# Recognition of the biofilm growth-associated repressor by a minibinder

The target is the biofilm growth-associated repressor from Pseudomonadota, or a domain of it: MRVDPGENAMISEATEWNEWQASADKAVDFIKKLGNADRLKLLCRLSQGECHVGQLEAECGIRQPTLSQQLGVLRRGGLIVARKEGKQMIYQLAEGPAMDIMTILHRHFCGERT

The starting design is a 75-residue minibinder: SRAERRARRLAELFADLAEVLHRSEIEPDARRRGRRPMTLEESREAIRLLLEEPGMPEEEIANVGEALFSPGANQ

Modelled complex:
């Protein structure tokens, strides 16, 4: 229901909503990256420390090409970063919200593995 | 019931995630644009509503949560 006095107020509210929705959409996109079992396993392992691709394959039980695909989704989503060390790719959680997200996930889903 | 406990845990999960993402994405983005940021409560509500869109992430996150809580199956 629109209440108020001017079309300018409605235009301003619509613009403000669009900007807030865009920020909330980014947050939801981060959450959607968690909606895949392989990606959650990868994030769970990387929250314990960096790992090269062979370790991820062995410890998470994710084979190629799926492993590369899911790492790509996480990297493009800003949740992990990669660096080359010799001939190996090393993955780790990105700076920013990824570790805090994993702390929350550990509390709710992963934290009982010790 | 089991369904009620699962729904409660998902709601708690989403609220916790919304707080992290409010601090890391929503609030800084609004300030960069010179706009008043949503409050934390507004962010939680916006994220909750977007996650309840049909056929989408709540179901996937719930399925993943169930897989992670299954003893030993994914680890």
């Amino acid at each position: 229901m629109r209440v108020d006095p001017g079309e300018n107020a409605m235009i301003s509210e619509a613009t403000e909503w669009n900007e807030w929705q865009a920020s909330a959409d980014k947050a939801v996109d981060f959450i959607k990256k968690l909606g895949n079992a392989d990606r959650l396993k990868l994030l769970c392992r990387l929250s314990q420390g960096e790992c090269h691709v062979g370790q991820l394959e062995a410890e998470c039980g994710i084979r190629q090409p799926t492993l590369s695909q899911q790492l790509g989704v996480l990297r493009r989503g800003g949740l992990i970063v990669a660096r080359k060390e010799g001939k190996q790719m090393i993955y780790q959680l990105a700076e920013g919200p990824a570790m805090d997200i994993m702390t929350i996930l550990h509390r709710h889903f992963c934290g009982e593995r010790t | 019931s089991r369904a009620e406990r699962r729904a409660r845990r998902l709601a708690e999960l989403f609220a916790d995630l919304a707080e992290v993402l409010h601090r890391s994405e929503i609030e800084p983005d609004a300030r960069r644009r010179g706009r008043r940021p949503m409050t934390l409560e507004e962010s939680r509500e916006a994220i909750r509503l977007l996650l309840e869109e049909p056929g989408m992430p709540e179901e996937e996150i719930a399925n993943v949560g169930e897989a992670l809580f299954s003893p030993g199956a994914n680890q």

All structures and binding outcomes described here are computed, and none is measured.

The site is mostly helical. The binder's first helix lays L13, L17, V20 and L21 across a hydrophobic surface that includes target F30, I31, P97, I101, I104 and F109, while binder D16 forms a salt bridge with target R107 and a hydrogen bond to target H108. Helix 2 covers target A24 and V28, and helix 3 reaches target L40 and F109.

Each mutant is compared with the template, the best design up to that point. Residues belong to the binder unless marked as the target's.

## F14->M/A46->M/E53->R/A62->F

For binding to the target, this set of edits is predicted to be beneficial. In helix 1, M14 reaches target I31, whereas F14 has no steady partner. In helix 2, A46 only grazes target A24, but the longer methionine lies against target W17, W20 and Q21. F62 gives helix 3 a new contact with target F109, and position 53 stays unengaged. Added nonpolar burial probably explains the gain, though no edit is isolated. The mutant becomes the template.

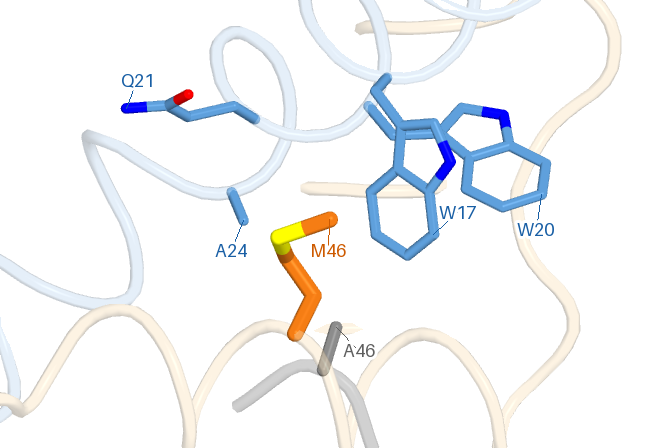
A46->M beside target W17, W20, Q21 and A24, with the old side chain gray, the new one orange and target residues blue. Throughout, dashed lines are the polar contacts of just the one model drawn; the description keeps to bonds found in a majority of the models.

## L13->T/D16->T/I61->W/L68->M

This variant, modelled in complex with the target, is seemingly a far weaker binder, and has no reliable pose. In the template, L13 and D16 hold the region around target H108, I61 meets target I31 and L34, and L68 meets target L40 and K41. Losing the aspartate's charge or crowding position 61 could be responsible. The template stays.

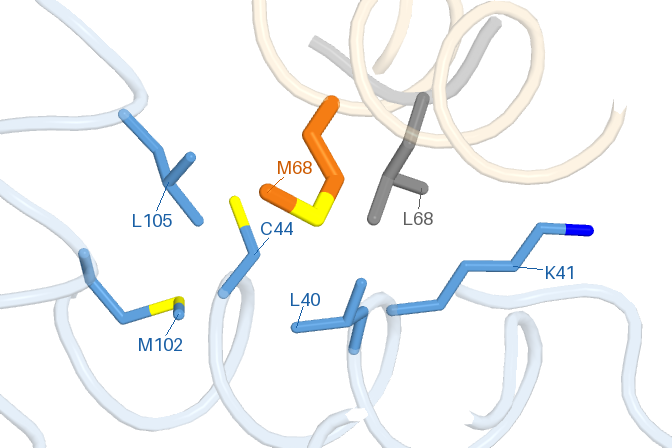
L68->M among target L40, K41, C44, M102 and L105.

## S24->H/P54->A/G65->A

Against the target, these edits make for a better binder in the prediction. S24 in helix 1 only brushes target P97, whereas histidine rests on target G96 and P97 and hydrogen-bonds to target D100. Its ring, both flat and polar, appears to suit this mixed surface. A65 firms up a marginal helix 3 contact with target F109, and A54 just reaches target K32. All three edits pass together into the template.

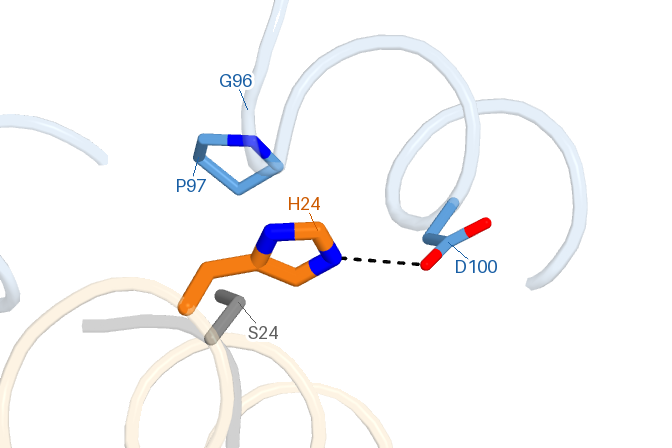
S24->H beside target G96, P97 and D100.

## E25->A/M46->L/R53->H/F69->W

For binding, this combination is predicted to be strongly detrimental. A25 gives up target F30, and H53 loses a faint touch on target Q21. L46 retains target W17 and A24 but not target W20 or Q21. W69 adds target M102 to the phenylalanine's partners, which apparently cannot offset the shorter reach elsewhere. The edits are dropped.

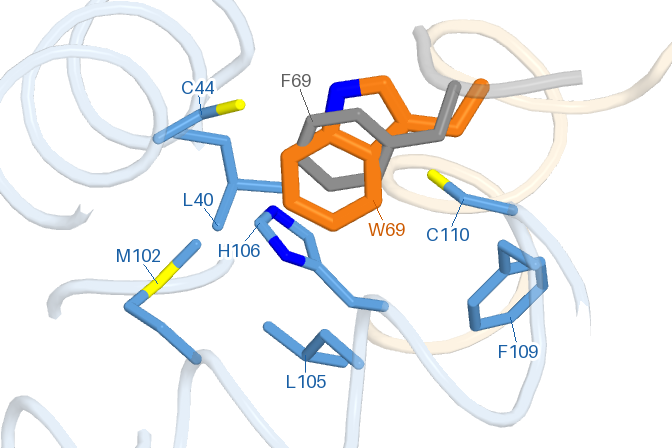
F69->W among target L40, C44, M102, L105 and F109.

## I26->V/L50->I/G72->Y

Modelled with the target, this mutant seems a far weaker binder. I26 in helix 1 sits against target S23, A24 and A27, a patch that the smaller valine merely skims. In helix 2, I50 trades target Q21 for target D25, and loop residue Y72 finds no partner. Even conservative edits may loosen a close fit, and these are not kept.

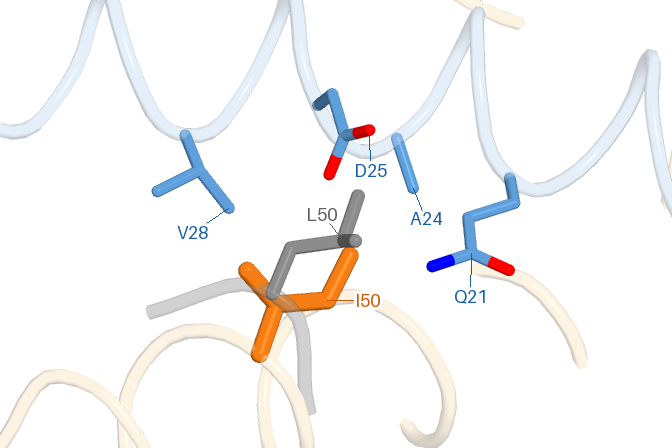
L50->I beside target Q21, A24, D25 and V28.

## D16->N/L21->S/L49->V/V64->M

These edits make for a far worse predicted binder, with no dependable placement on the target. Template L21 lies among target A27, F30, I31 and P97, where a small polar serine would probably leave a gap. N16 cannot form the salt bridge to target R107, and M64 may crowd target G35 to A37. L49 is peripheral. The template stands.

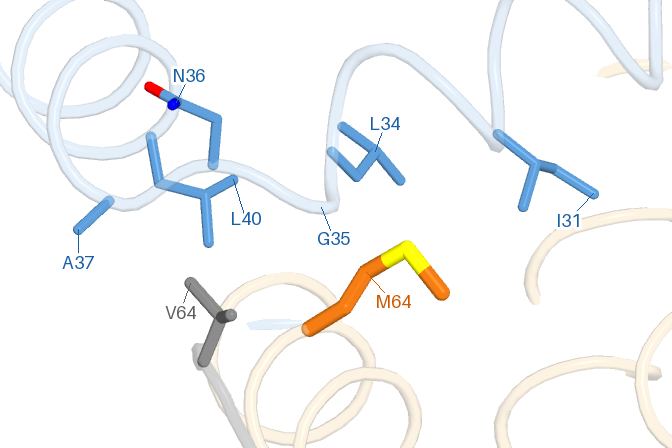
V64->M, laid onto the template's pose, near target G35, N36, A37 and L40.

## R33->Q/M38->T/A65->L/E66->R

For binding to the target, this set is computed to be very detrimental. Q33 forfeits the salt bridge from helix 1 to target E19, while T38 and R66 keep their predecessors' partners. L65 extends beyond target F109 to target L40 and L105, yet helix 2 loses contacts with target W20, Q21 and V28. Bulk at 65 may disturb the binder's seating. None of the edits is retained.

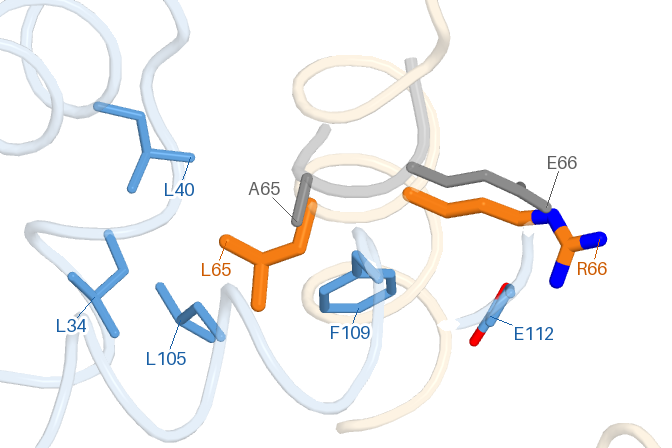
A65->L/E66->R near target L34, L40, L105, F109 and E112.

## L17->E/E25->F/R35->E

This variant appears a far weaker binder when modelled, and its pose is uncertain. Template L17 nestles among target L34, I101 and I104, where a carboxylate would be costly to bury. Loop residue R35 lies against target E19, which a glutamate might repel. What F25 does near target F30 cannot be judged. The template is unchanged.

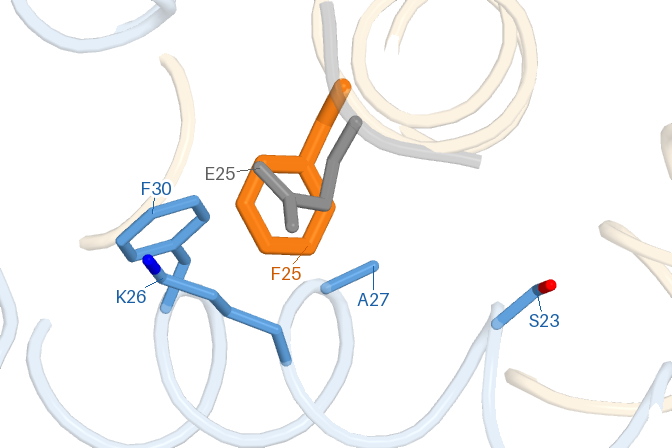
E25->F, laid onto the template's pose, beside target S23, K26, A27 and F30.

## L17->H/V20->F/R53->E/F62->K

Against the target, these edits are expected to make a far worse binder, and no trustworthy complex emerges. H17 brings polarity to the leucine's hydrophobic seat, F20 may overfill the space by target P97, D100 and I104, and K62 removes an aromatic partner of target F109. R53 has little contact to lose. The mutant is set aside.

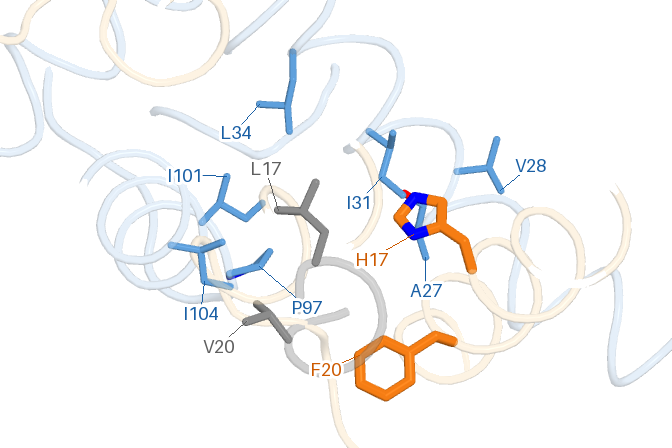
L17->H/V20->F, laid onto the template's pose, near target I31, L34, P97, I101 and I104.

## D16->Y/L50->M/E66->W/L68->Y

For predicted binding, this combination is about neutral. Y16 keeps target I104 but loses the polar links to target R107 and H108, while R9 gains hydrogen bonding to target H108. M50 adds target D25, and W66 and Y68 preserve the helix 3 contacts at their positions. The D16 salt bridge thus seems replaceable, at least in this company. The template remains.

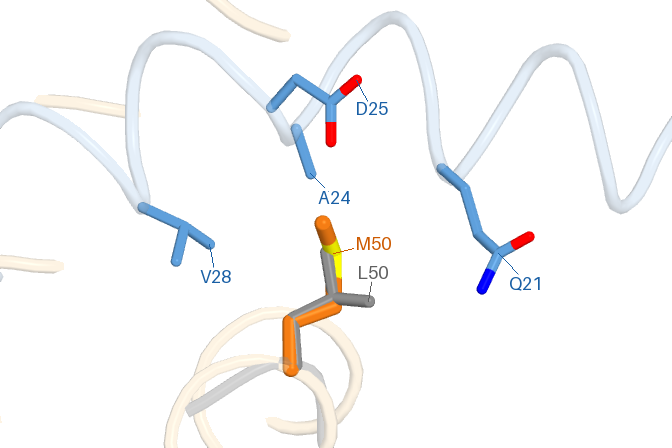
L50->M beside target Q21, A24, D25 and V28.

## H24->S/E25->F/M46->A/A65->P

This mutant, modelled in complex, is seemingly a weaker binder. S24 loses target G96 and the hydrogen bond to target D100, and A46 only grazes target W17 and A24. F25 adds target A27 and P97. P65 adds target L40, although proline may strain helix 3. The result is consistent with useful roles for H24 and M46, without isolating either, and the template stays.

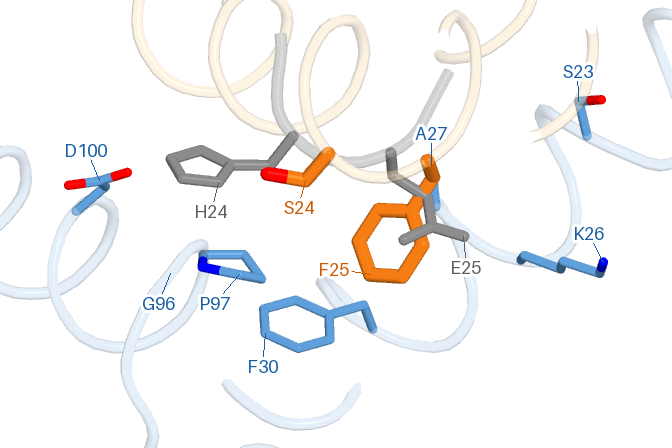
E25->F/H24->S near target A27, F30, G96, P97 and D100.

## L51->M/R53->Y/S70->G

These edits make for a much worse binder in the model. Y53 gains packing against target W20, A24 and V28 and a hydrogen bond to target D25, but M51 largely releases target V28 and I31. Loop position 70 remains marginal. The pose shifts and helix 1 loses contacts with target F30, P97 and I104, suggesting a local gain at the expense of overall fit. The edits are discarded.

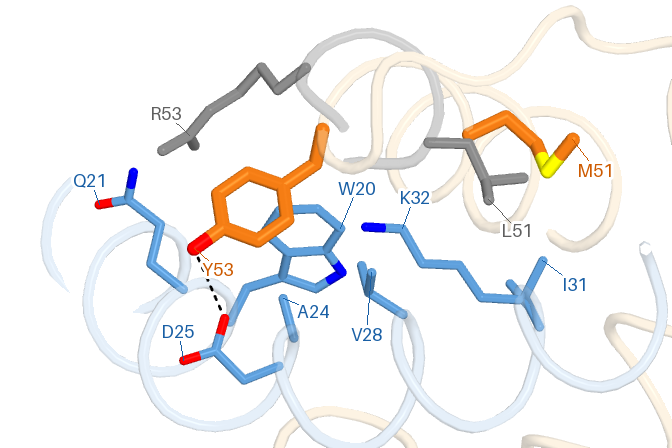
R53->Y/L51->M near target W20, A24, D25, V28 and I31.

## A30->L/I47->Q/V64->I/F69->I

For binding to the target, this set is predicted to be roughly neutral. L30 in helix 1 settles against target W20 and S23, whereas Q47 in helix 2 loosens its hold on target V28. In helix 3, I64 picks up target L40, which I69 relinquishes while keeping target C44, L105 and F109. Gains and losses may cancel, and the template is retained.

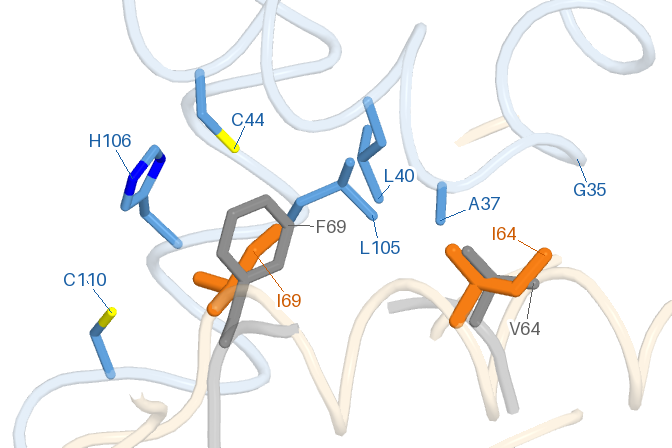
F69->I/V64->I near target G35, A37, L40, C44, L105 and H106.

## L51->Y/F62->R/L68->V

Modelled against the target, this variant seems a far weaker binder. Each new side chain keeps its predecessor's partners, so the local contacts do not explain the result. Helix 1 loses contacts with target A24, F30 and P97, which may indicate an indirect effect. The edits are not carried forward.

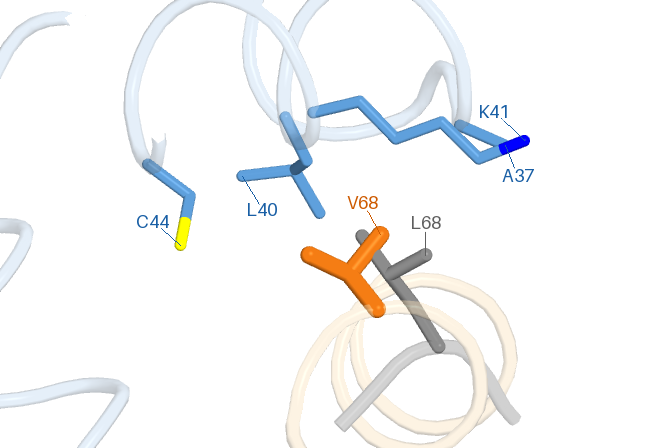
L68->V beside target A37, L40, K41 and C44.

## E12->F/R35->A/F62->Y

Against the target, this combination makes for a far worse predicted binder. A35 loses the arginine's contact with target E19, while F12 still only brushes target H108 and Y62 stays on target F109. The binder shifts, taking L17 away from target I101 and I104. That displacement plausibly accounts for the loss, but which edit causes it is unclear. The template holds.

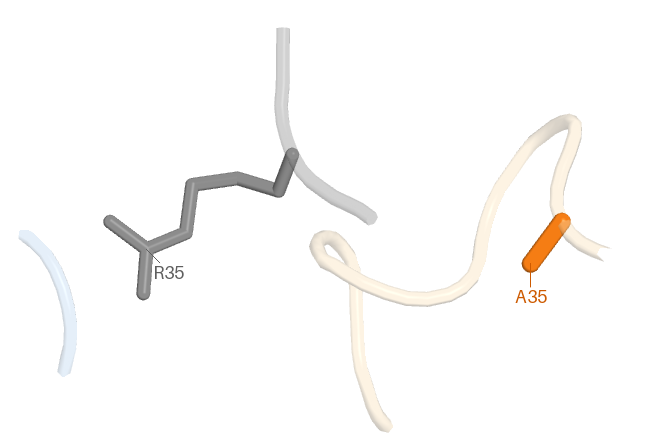
R35->A, with the template laid onto the new pose and no target residue near enough to draw.

## R9->Y/R36->K/I61->V/A65->E

For binding, these edits are computed to be severely detrimental, leaving no credible pose. R9 and R36 have only glancing contacts in the template. In helix 3, V61 shortens a side chain that meets target I31, and E65 puts a charge where alanine rests on target F109, making these two the likelier causes. The mutant is dropped.

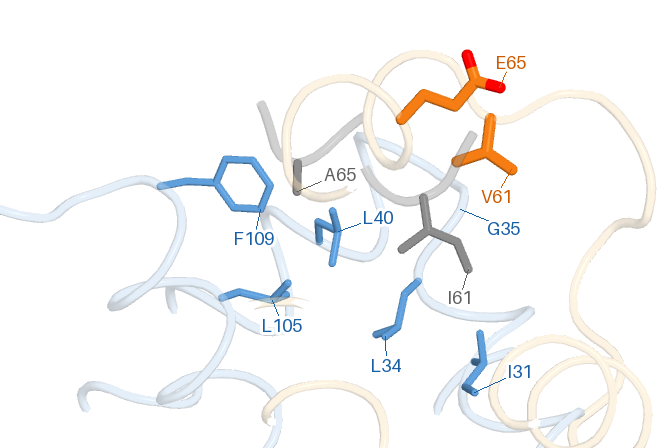
I61->V/A65->E, laid onto the template's pose, near target I31, L34, L40, L105 and F109.

## E25->F/M38->F/L50->I

This variant, modelled with the target, is seemingly a weaker binder. F25 spreads over target K26, A27, F30 and P97, but L21 loses target F30 and P97, so the ring may simply displace a neighbor. Loop residue F38 adds target E16. I50 exchanges target Q21 and A24 for target W20. The template is kept.

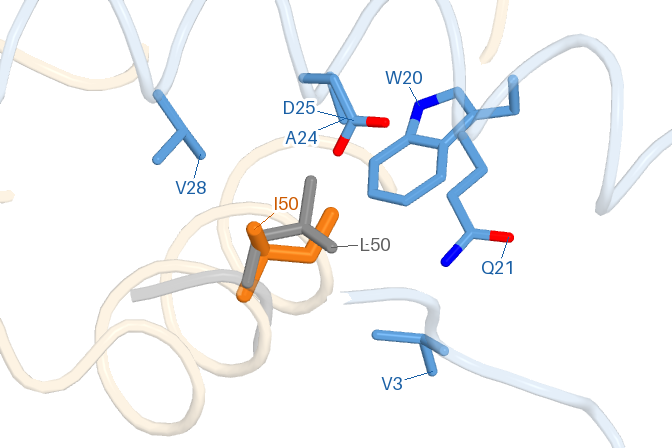
L50->I near target W20, Q21, A24, D25 and V28.

## The final design and what the target favors

The best design carries F14->M/S24->H/A46->M/E53->R/P54->A/A62->F/G65->A. Its interface is modelled with confidence, and it is predicted to bind far better than the starting design.

Its sequence is: SRAERRARRLAELMADLAEVLHRHEIEPDARRRGRRPMTLEESREMIRLLLERAGMPEEEIFNVAEALFSPGANQ

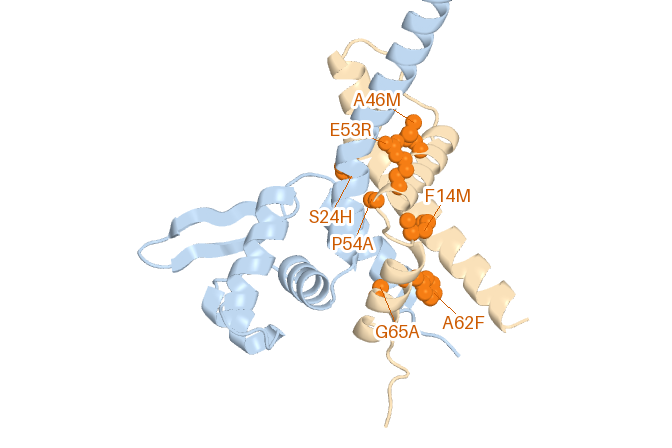
The final complex, with the target pale blue, the binder pale orange and side chains that differ from the start as orange spheres.

Because every mutant combines edits, preferences at single positions are inferences. The predictions favor an aliphatic face on helix 1, with L17, V20, L21 and I26 covering the surface around target A27, I31, P97 and I104. At its edges they favor histidine at 24 near target D100, and arginines at 33 and 35 near target E19. The salt bridge from D16 appears less essential.

On helix 2 they favor a long, flexible methionine at 46 against target W17 and W20, and leucines at 50 and 51 over target V28, with methionine apparently tolerated at 50. On helix 3 they favor phenylalanine at 62 and a small alanine at 65 against target F109, isoleucine at 61 against target I31, and hydrophobic or aromatic side chains at 64, 68 and 69.

The predictions disfavor combinations that make 17 or 21 polar, shorten 46, replace E25 or F62, put isoleucine at 50, or bring bulk, charge or proline to 65. A side chain's new contacts appear to be worth little when the rest of the binder loses its seating.